Biochemist: The target is a DUF1413 domain-containing protein from Bacillales: MKLIRLNVTDEEYDALYGQALENGYGSIPEYLRYLLFDEKPDTEVDYEELLKLFEEAVLQRNDDKEFRVRDCFDPVIWRSIDITARRTLGRMIIHKVEKRNWLPIVPTKKDSGNAQWYRKRSE

The starting binder is a nanobody, numbered sequentially along its chain: QLQLVESGGGLVQAGGSLRLSCTASGSSRFMGWFRQGPGKEREFVAVISWSSGSAYYVDSVKGRFTISRDNAKNTLYLQMNSLKSEDTAVYYCAALSGLAPDSETYWGKGTRVTVSS

The two are predicted to dock like this:
């Protein structure tokens, strides 16, 4: 096992971070291994499917109450997803909401458990 | 109304294998297996996405059980290998929407699995 070190600018880091999340990778190292060696993630989680479910749940909401990502999923499904994948999904969602204006929601707060809360945007 | 019919249960010796089947009258986003042992509450075993095939398991069965589906036959499977006496239970097929909790869950009648030592 050999370590390779690479310095990147802040702009390059932010670009890689966003690209990793948008392409279904939980970290820059995992994404770089895909780009360099065609190495697939060691996870069976389909983030694209989970993102589509979250989108559907958000669009069906008809109130302005705050919610967390987990409030949009069947608890059985949510609990069956490992903690690392849940955290990655959370990062993907906040990234798309803030950087791509993906859904009509805004982040509001983080609670004591560090979960990100959202609310539907009026109009 | 979604109907689910399980089959394939039976008596098997510890270390043995069984394959459960569940035929569905329609489709759902997720289908899965739950089990209820003697004197215990019903517990999650495994679930699979019908469209993507992504599968999720309770830790106690990882590496021993494999959930799969045949979309053309509307049939869900659970391949159970290296069976232990702790796996003795009634196994239920379930259909789940995957969305927040006001979705209906549909259940089969169950099929009994008994693992003897």
């Amino acid at each position: 096992m050999k370590l390779i070190r690479l310095n990147v600018t802040d702009e390059e880091y932010d670009a890689l971070y966003g690209q990793a999340l948008e392409n279904g990778y939980g970290s820059i190292p995992e994404y770089l291994r895909y780009l360099l060696f065609d190495e697939k993630p060691d996870t069976e989680v389909d983030y694209e499917e989970l993102l589509k479910l979250f989108e559907e749940a958000v669009l069906q909401r008809n109130d302005d109450k705050e919610f967390r990502v987990r409030d949009c999923f069947d608890p059985v499904i949510w609990r069956s997803i490992d903690i690392t994948a849940r955290r990655t999904l959370g990062r993907m969602i906040i990234h798309k909401v803030e950087k791509r204006n993906w859904l009509p929601i805004v982040p509001t707060k983080k609670d004591s458990g560090n979960a990100q809360w959202y609310r539907k945007r009026s109009e | 109304q979604l109907q689910l019919v399980e089959s394939g249960g039976g008596l098997v010796q510890a270390g043995g294998s069984l394959r459960l089947s569940c035929t569905a009258s329609g489709s759902s986003r997720f289908m899965g297996w739950f089990r209820q042992g003697p004197g215990k509450e019903r517990e999650f075993v495994a679930v699979i996405s019908w469209s993507s095939g992504s599968a999720y398991y309770v830790d106690s069965v990882k590496g021993r059980f494999t959930i799969s589906r045949d979309n053309a036959k509307n049939t869900l499977y659970l391949q159970m290998n290296s069976l232990k006496s702790e796996d003795t239970a009634v196994y239920y097929c379930a259909a789940l929407s995957g969305l927040a909790p006001d979705s209906e869950t549909y259940w089969g009648k169950g099929t009994r699995v008994t693992v003897s030592s």

All structures and binding outcomes here are computed predictions, not measurements.

Binder L99 rests against target L53. Is the L99M design predicted to be a stronger binder than its parent, or a weaker one?

Structural biologist: Neither; it is predicted to bind equivalently, so the parent stays. Methionine keeps target L53 and also reaches E56, A57 and Q60, but its greater flexibility may offset the added contact.

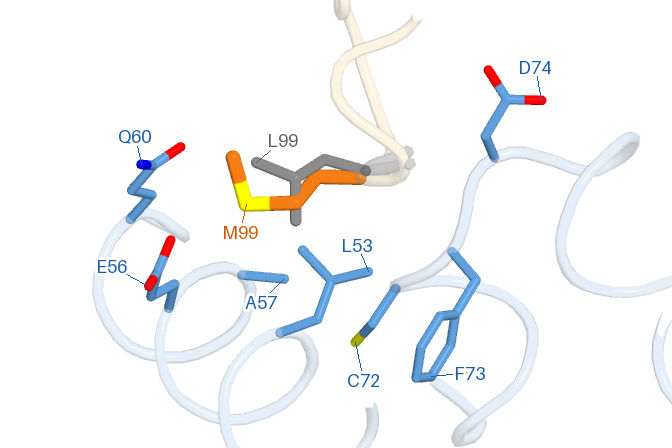
L99M near target L53, E56, A57 and Q60, with the old side chain gray, the new one orange and target residues blue. Dashes in these pictures mark polar contacts in a single prediction; some don't hold up in repeat predictions, and the text doesn't count them.

Biochemist: Binder S97 grazes target L53. Tell me plainly whether S97Y helps or harms binding.

Structural biologist: Neither, really, in the prediction, so serine stays. Tyrosine only brushes target E56 and Q60, probably burying too little surface to matter.

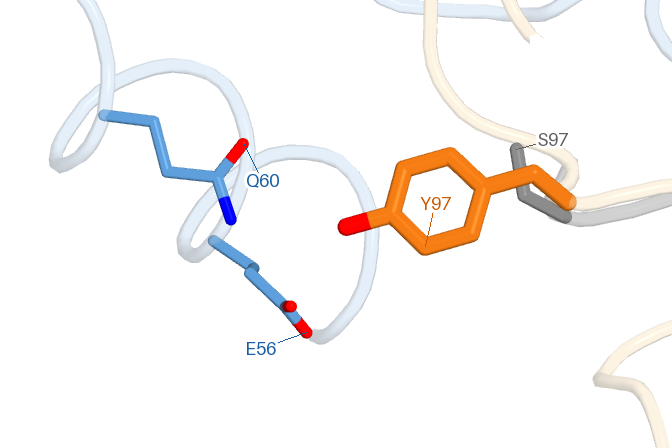
S97Y beside target E56 and Q60.

Biochemist: Binder F30 lies against target L53 and I77. How would F30L change the interaction?

Structural biologist: It is predicted to weaken it greatly. No reliable binding arrangement emerges, so I can only infer that the smaller leucine cannot cover these helical, hydrophobic residues as the ring does.

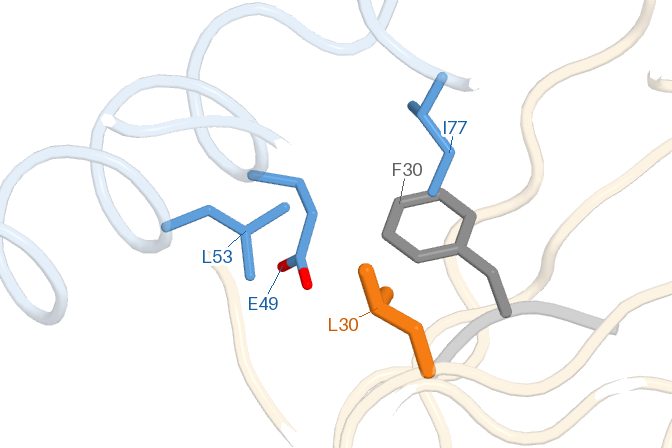
F30L with target E49, L53 and I77.

Biochemist: Binder G98 makes a backbone-to-backbone hydrogen bond with D74 in a target loop. Is the G98Y design stronger or weaker?

Structural biologist: Stronger, as modelled, and it becomes the parent. Tyrosine merely skims target L53 and Q60, while binder L99 takes over the D74 bond. Binder F30 trades target I77 for E49, binder F44 picks up I77, and binder S54 bonds to the target's D46 backbone. Some other packing is lost, but this resettling may matter more than the new ring's own contacts.

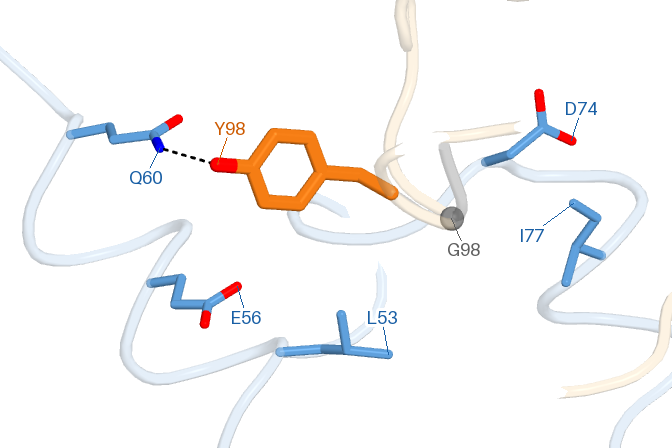
G98Y among target L53, Q60, D74 and I77.

Biochemist: Binder S51 now lightly touches target E49. Does S51D help or harm?

Structural biologist: It harms predicted binding severely. Aspartate finds no lasting partner, and binder S54 loses its bond to target D46. Repulsion from the target's acidic E44, D46 and E49 is a likely cause.

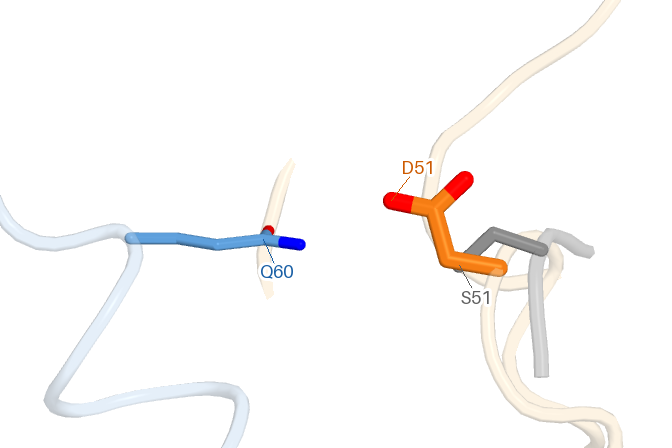
S51D near target Q60, with the parent overlaid on the new pose.

Biochemist: Binder S52 contacts target D46 and hydrogen-bonds to E49, binder Y56 leans on target I81, and binder Y98 skims target L53 and Q60. What would S52R, Y56V and Y98N do together?

Structural biologist: They would sharply weaken the modelled interaction. The binder shifts: R52 forms a salt bridge with target E55 and touches E56, V56 meets target E49, L50 and L53, and N98 has no stable contact. Binder R29 loses its salt bridge to target E56, and binder S49 its bond to target E49. The new contacts apparently cannot repay those losses.

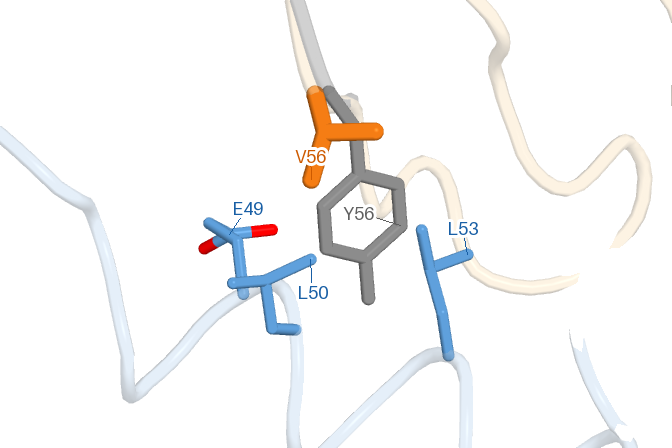
Y56V with target E49, L50 and L53, the parent overlaid on the new pose.

Biochemist: Binder R29 pairs with target E56, F30 covers target E49 and L53, and Y56 meets target I81. Is a design with R29M, F30V and Y56M stronger or weaker?

Structural biologist: Far weaker by prediction, with no dependable placement. Removing a charge and two rings probably strips away several supports, though their shares cannot be separated.

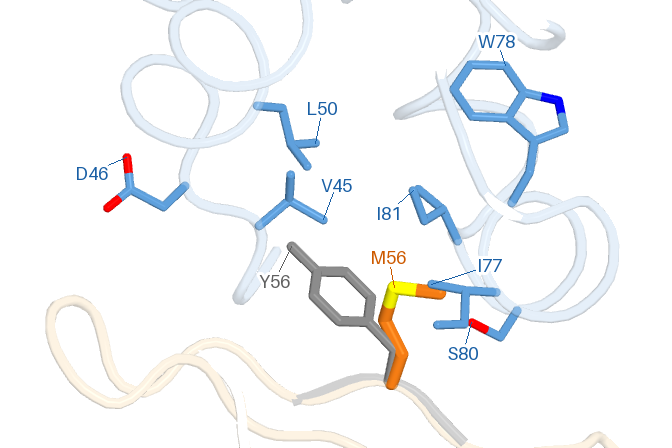
Y56M laid onto the parent's pose, near target V45, S80 and I81.

Biochemist: Besides R29's salt bridge, binder S54 bonds to the target backbone at E44 and D46, and binder L99 contacts target L53, I77 and D74. Do R29H, S54R and L99F help or harm?

Structural biologist: They do great harm to computed binding, and the complex is uncertain. Histidine may not sustain the salt bridge, while arginine and phenylalanine could crowd their sites.

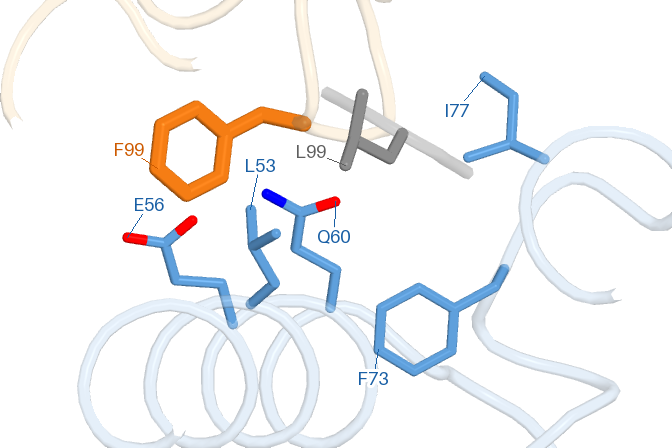
L99F laid onto the parent's pose, near target L53, F73 and I77.

Biochemist: Binder L99 nestles against target L53 and I77, its backbone bonded to D74. How would L99I alone affect binding?

Structural biologist: It is predicted to weaken it greatly. Isoleucine loses that packing and bond, only grazing target Q60, C72 and D74, and binder F30 moves from target E49 back to I77. Branching next to the backbone may fit poorly; leucine and the earlier tolerated methionine both lack that branch.

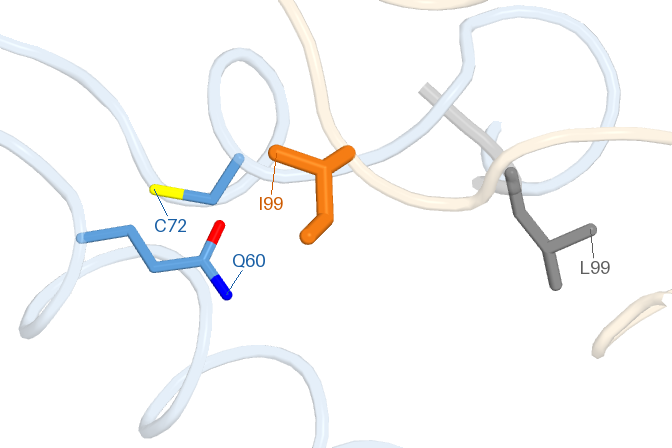
L99I near target Q60 and C72, with the parent overlaid on the new pose.

Biochemist: Binder R29, S52 and S54 hold target E56, E49 and the backbone of E44 and D46, respectively. Do R29F, S52E and S54I make a stronger binder or a weaker one?

Structural biologist: A much weaker one is expected, with no trustworthy pose. Phenylalanine cannot form a salt bridge, isoleucine has no hydroxyl, and glutamate probably repels target E49. Any of these could contribute.

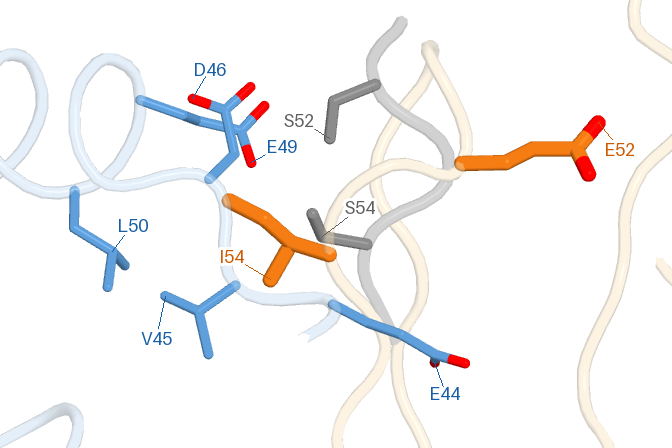
S54I and S52E laid onto the parent's pose, near target E44, D46 and E49.

Biochemist: Binder F30 sits against target E49 and L53. Does F30W help or harm?

Structural biologist: It harms predicted binding badly, leaving no clear arrangement. Tryptophan is still aromatic, but its larger ring system may not fit.

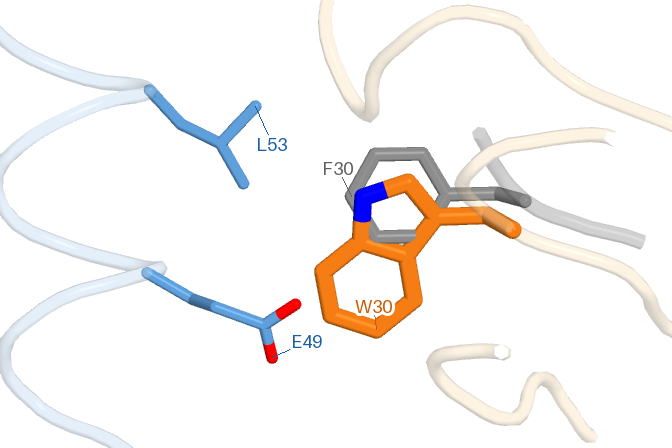
F30W beside target E49 and L53.

Biochemist: Binder A100 brushes target C72, F73 and D74. How would A100S change the interaction?

Structural biologist: It would strengthen it in the model, so serine joins Y98 in the new parent. It makes the same light contacts, while binder Y98 settles onto target L53. A subtle adjustment of the binder loop is possible, but serine's own contacts don't explain the gain.

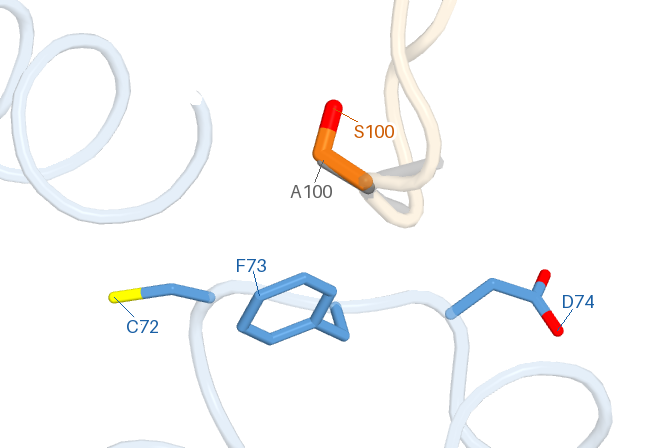
A100S beside target C72, F73 and D74.

Biochemist: Binder S28 has no persistent target contact. Is the S28T design stronger or weaker?

Structural biologist: Neither; predicted binding is about equal, and the parent stays. Threonine also finds no partner, so its extra methyl presumably matters little.

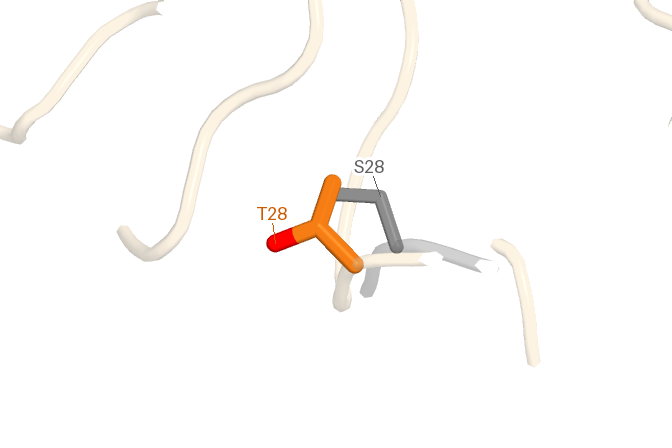
S28T, with no target residue close enough to draw.

Biochemist: Binder F30 and L99 both press on target L53, and binder P101 rests on target F73 and D74. Do F30E, L99N and P101Y help or harm?

Structural biologist: They harm modelled binding greatly, and no convincing pose remains. Polar side chains probably suit the hydrophobic patch poorly, and losing proline may loosen the binder loop.

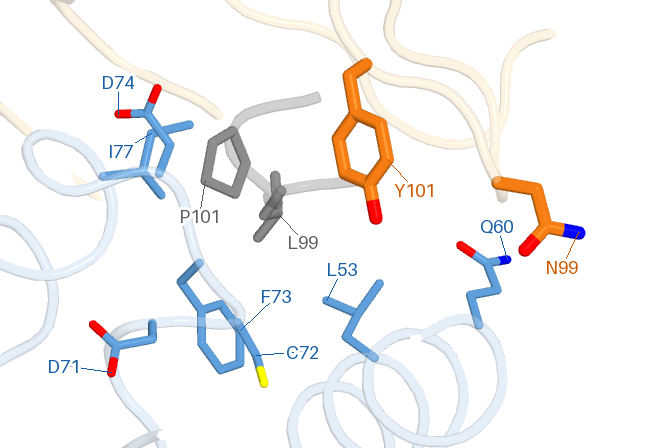
L99N and P101Y laid onto the parent's pose, near target L53, F73, D74 and I77.

Biochemist: Binder Y56 leans on I81 in a target loop. What would Y56Q do?

Structural biologist: It is expected to weaken binding severely. The new contacts are uncertain, but glutamine likely lacks the broad surface that the ring offers I81.

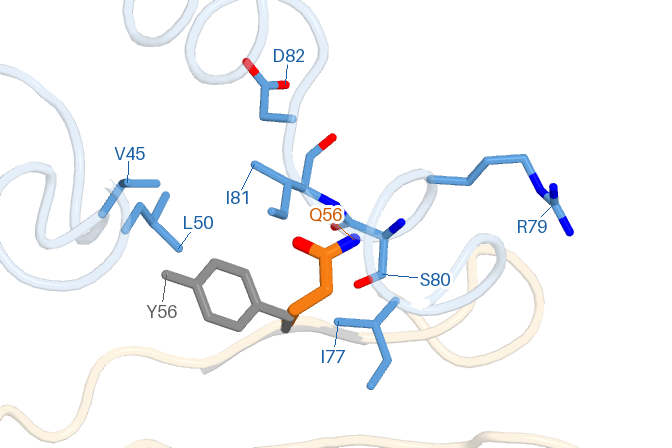
Y56Q laid onto the parent's pose, near target V45, S80 and I81.

Biochemist: Binder F30 still covers target E49 and L53. Is the F30M design stronger or weaker?

Structural biologist: Much weaker in the prediction, without a reliable pose. Taken with leucine and tryptophan, methionine suggests that hydrophobicity is not enough and that phenylalanine's size and flat shape matter.

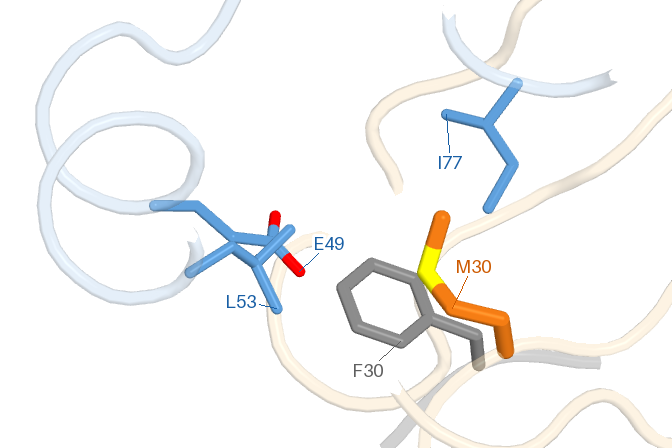
F30M with target E49, L53 and I77.

Biochemist: Binder W50 has no steady partner, Y98 lies on target L53, and L99 engages target L53, I77 and D74. Do W50V, Y98G and L99I help or harm?

Structural biologist: They harm predicted binding. Binder G98 takes the backbone bond to target D74, I99 meets target L53 and A57, and S54 loses target D46. The contacts resemble the starting design's, perhaps because isoleucine again disfavors the newer arrangement, though its role isn't isolated here.

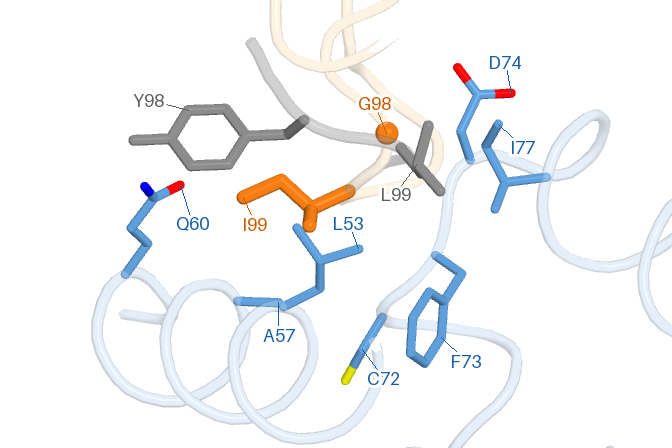
L99I and Y98G near target L53, A57, D74 and I77.

Biochemist: Binder S28 and T105 make no lasting contact, while Y98 lies on target L53. How would S28T, Y98G and T105I change the interaction?

Structural biologist: They are predicted to strengthen it, and all are carried forward. Glycine only grazes target L53, and binder T28 and I105 have no steady partners, so the contacts don't explain the gain. Binder L99 keeps its bond to target D74, so that arrangement evidently can persist without the tyrosine.

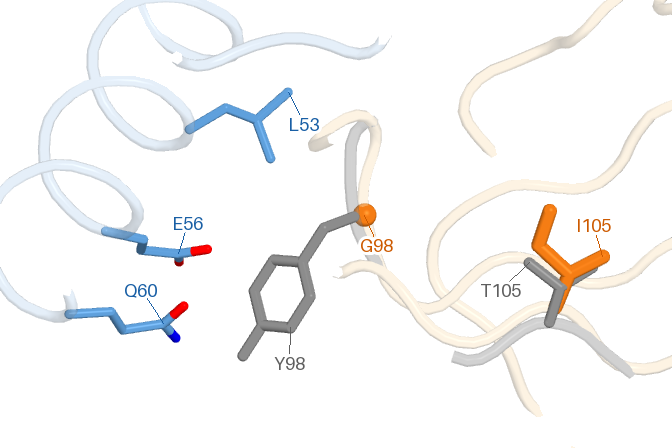
Y98G and T105I with target L53, E56 and Q60.

Biochemist: Binder S49 bonds to target E49, S54 to the target's E44 and D46 backbone, and L99 still engages target L53, I77 and D74. Do S49R, S54G and L99Q give a stronger binder or a weaker one?

Structural biologist: A far weaker one, as computed, with no settled placement. Losing two hydroxyls and making a packing residue polar probably undermines both the hydrogen bonding and the hydrophobic contact.

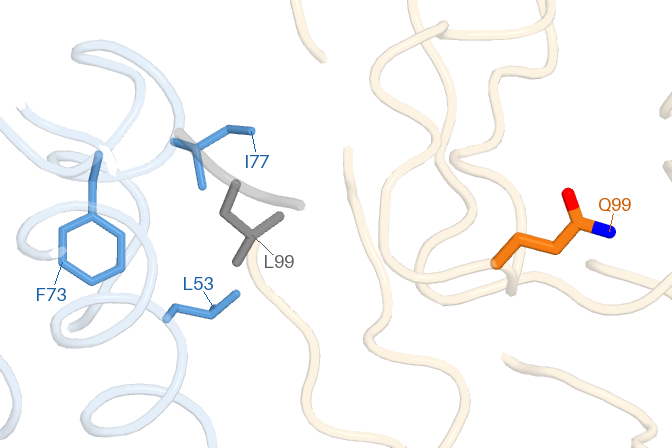
L99Q laid onto the parent's pose, near target L53, F73 and I77.

Biochemist: Which design is best overall?

Structural biologist: The one carrying S28T, A100S and T105I, with position 98 back to glycine. It has a confidently modelled interface and is predicted to bind far better than the start: QLQLVESGGGLVQAGGSLRLSCTASGSTRFMGWFRQGPGKEREFVAVISWSSGSAYYVDSVKGRFTISRDNAKNTLYLQMNSLKSEDTAVYYCAALSGLSPDSEIYWGKGTRVTVSS

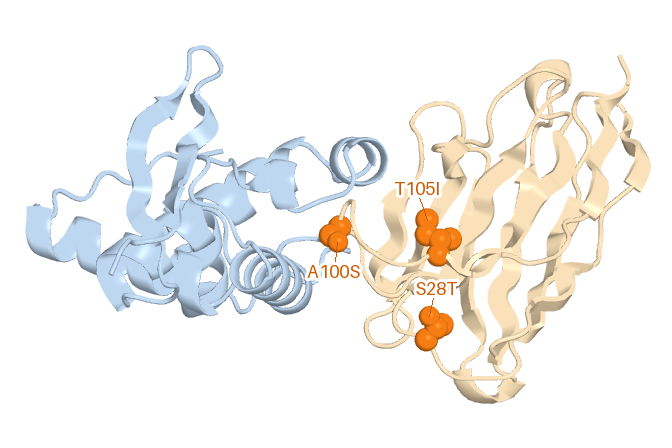
The final complex, with the target pale blue, the binder pale orange and side chains that differ from the start as orange spheres.

Biochemist: What does this target want from a binder?

Structural biologist: The predictions favor closely fitted hydrophobic side chains on its helices: phenylalanine at binder position 30 against target E49 and L53, and leucine at 99 against target L53 and I77, with its backbone bonded to D74. Binder Y56 supplies a ring for target I81, F44 covers target V76 and I77, and P101 meets target F73 and D74. Serine is favored over alanine at binder position 100.

For the acidic surface, the favored designs keep small hydrogen-bond donors, with binder S49 and S52 facing target E49 and S54 facing the target's E44 and D46 backbone. They also keep binder R29 opposite target E56, although these four positions change only in combinations. The predictions argue against negative charge or bulk among those serines, a differently sized residue at 30, isoleucine at 99, and losing the ring at 56.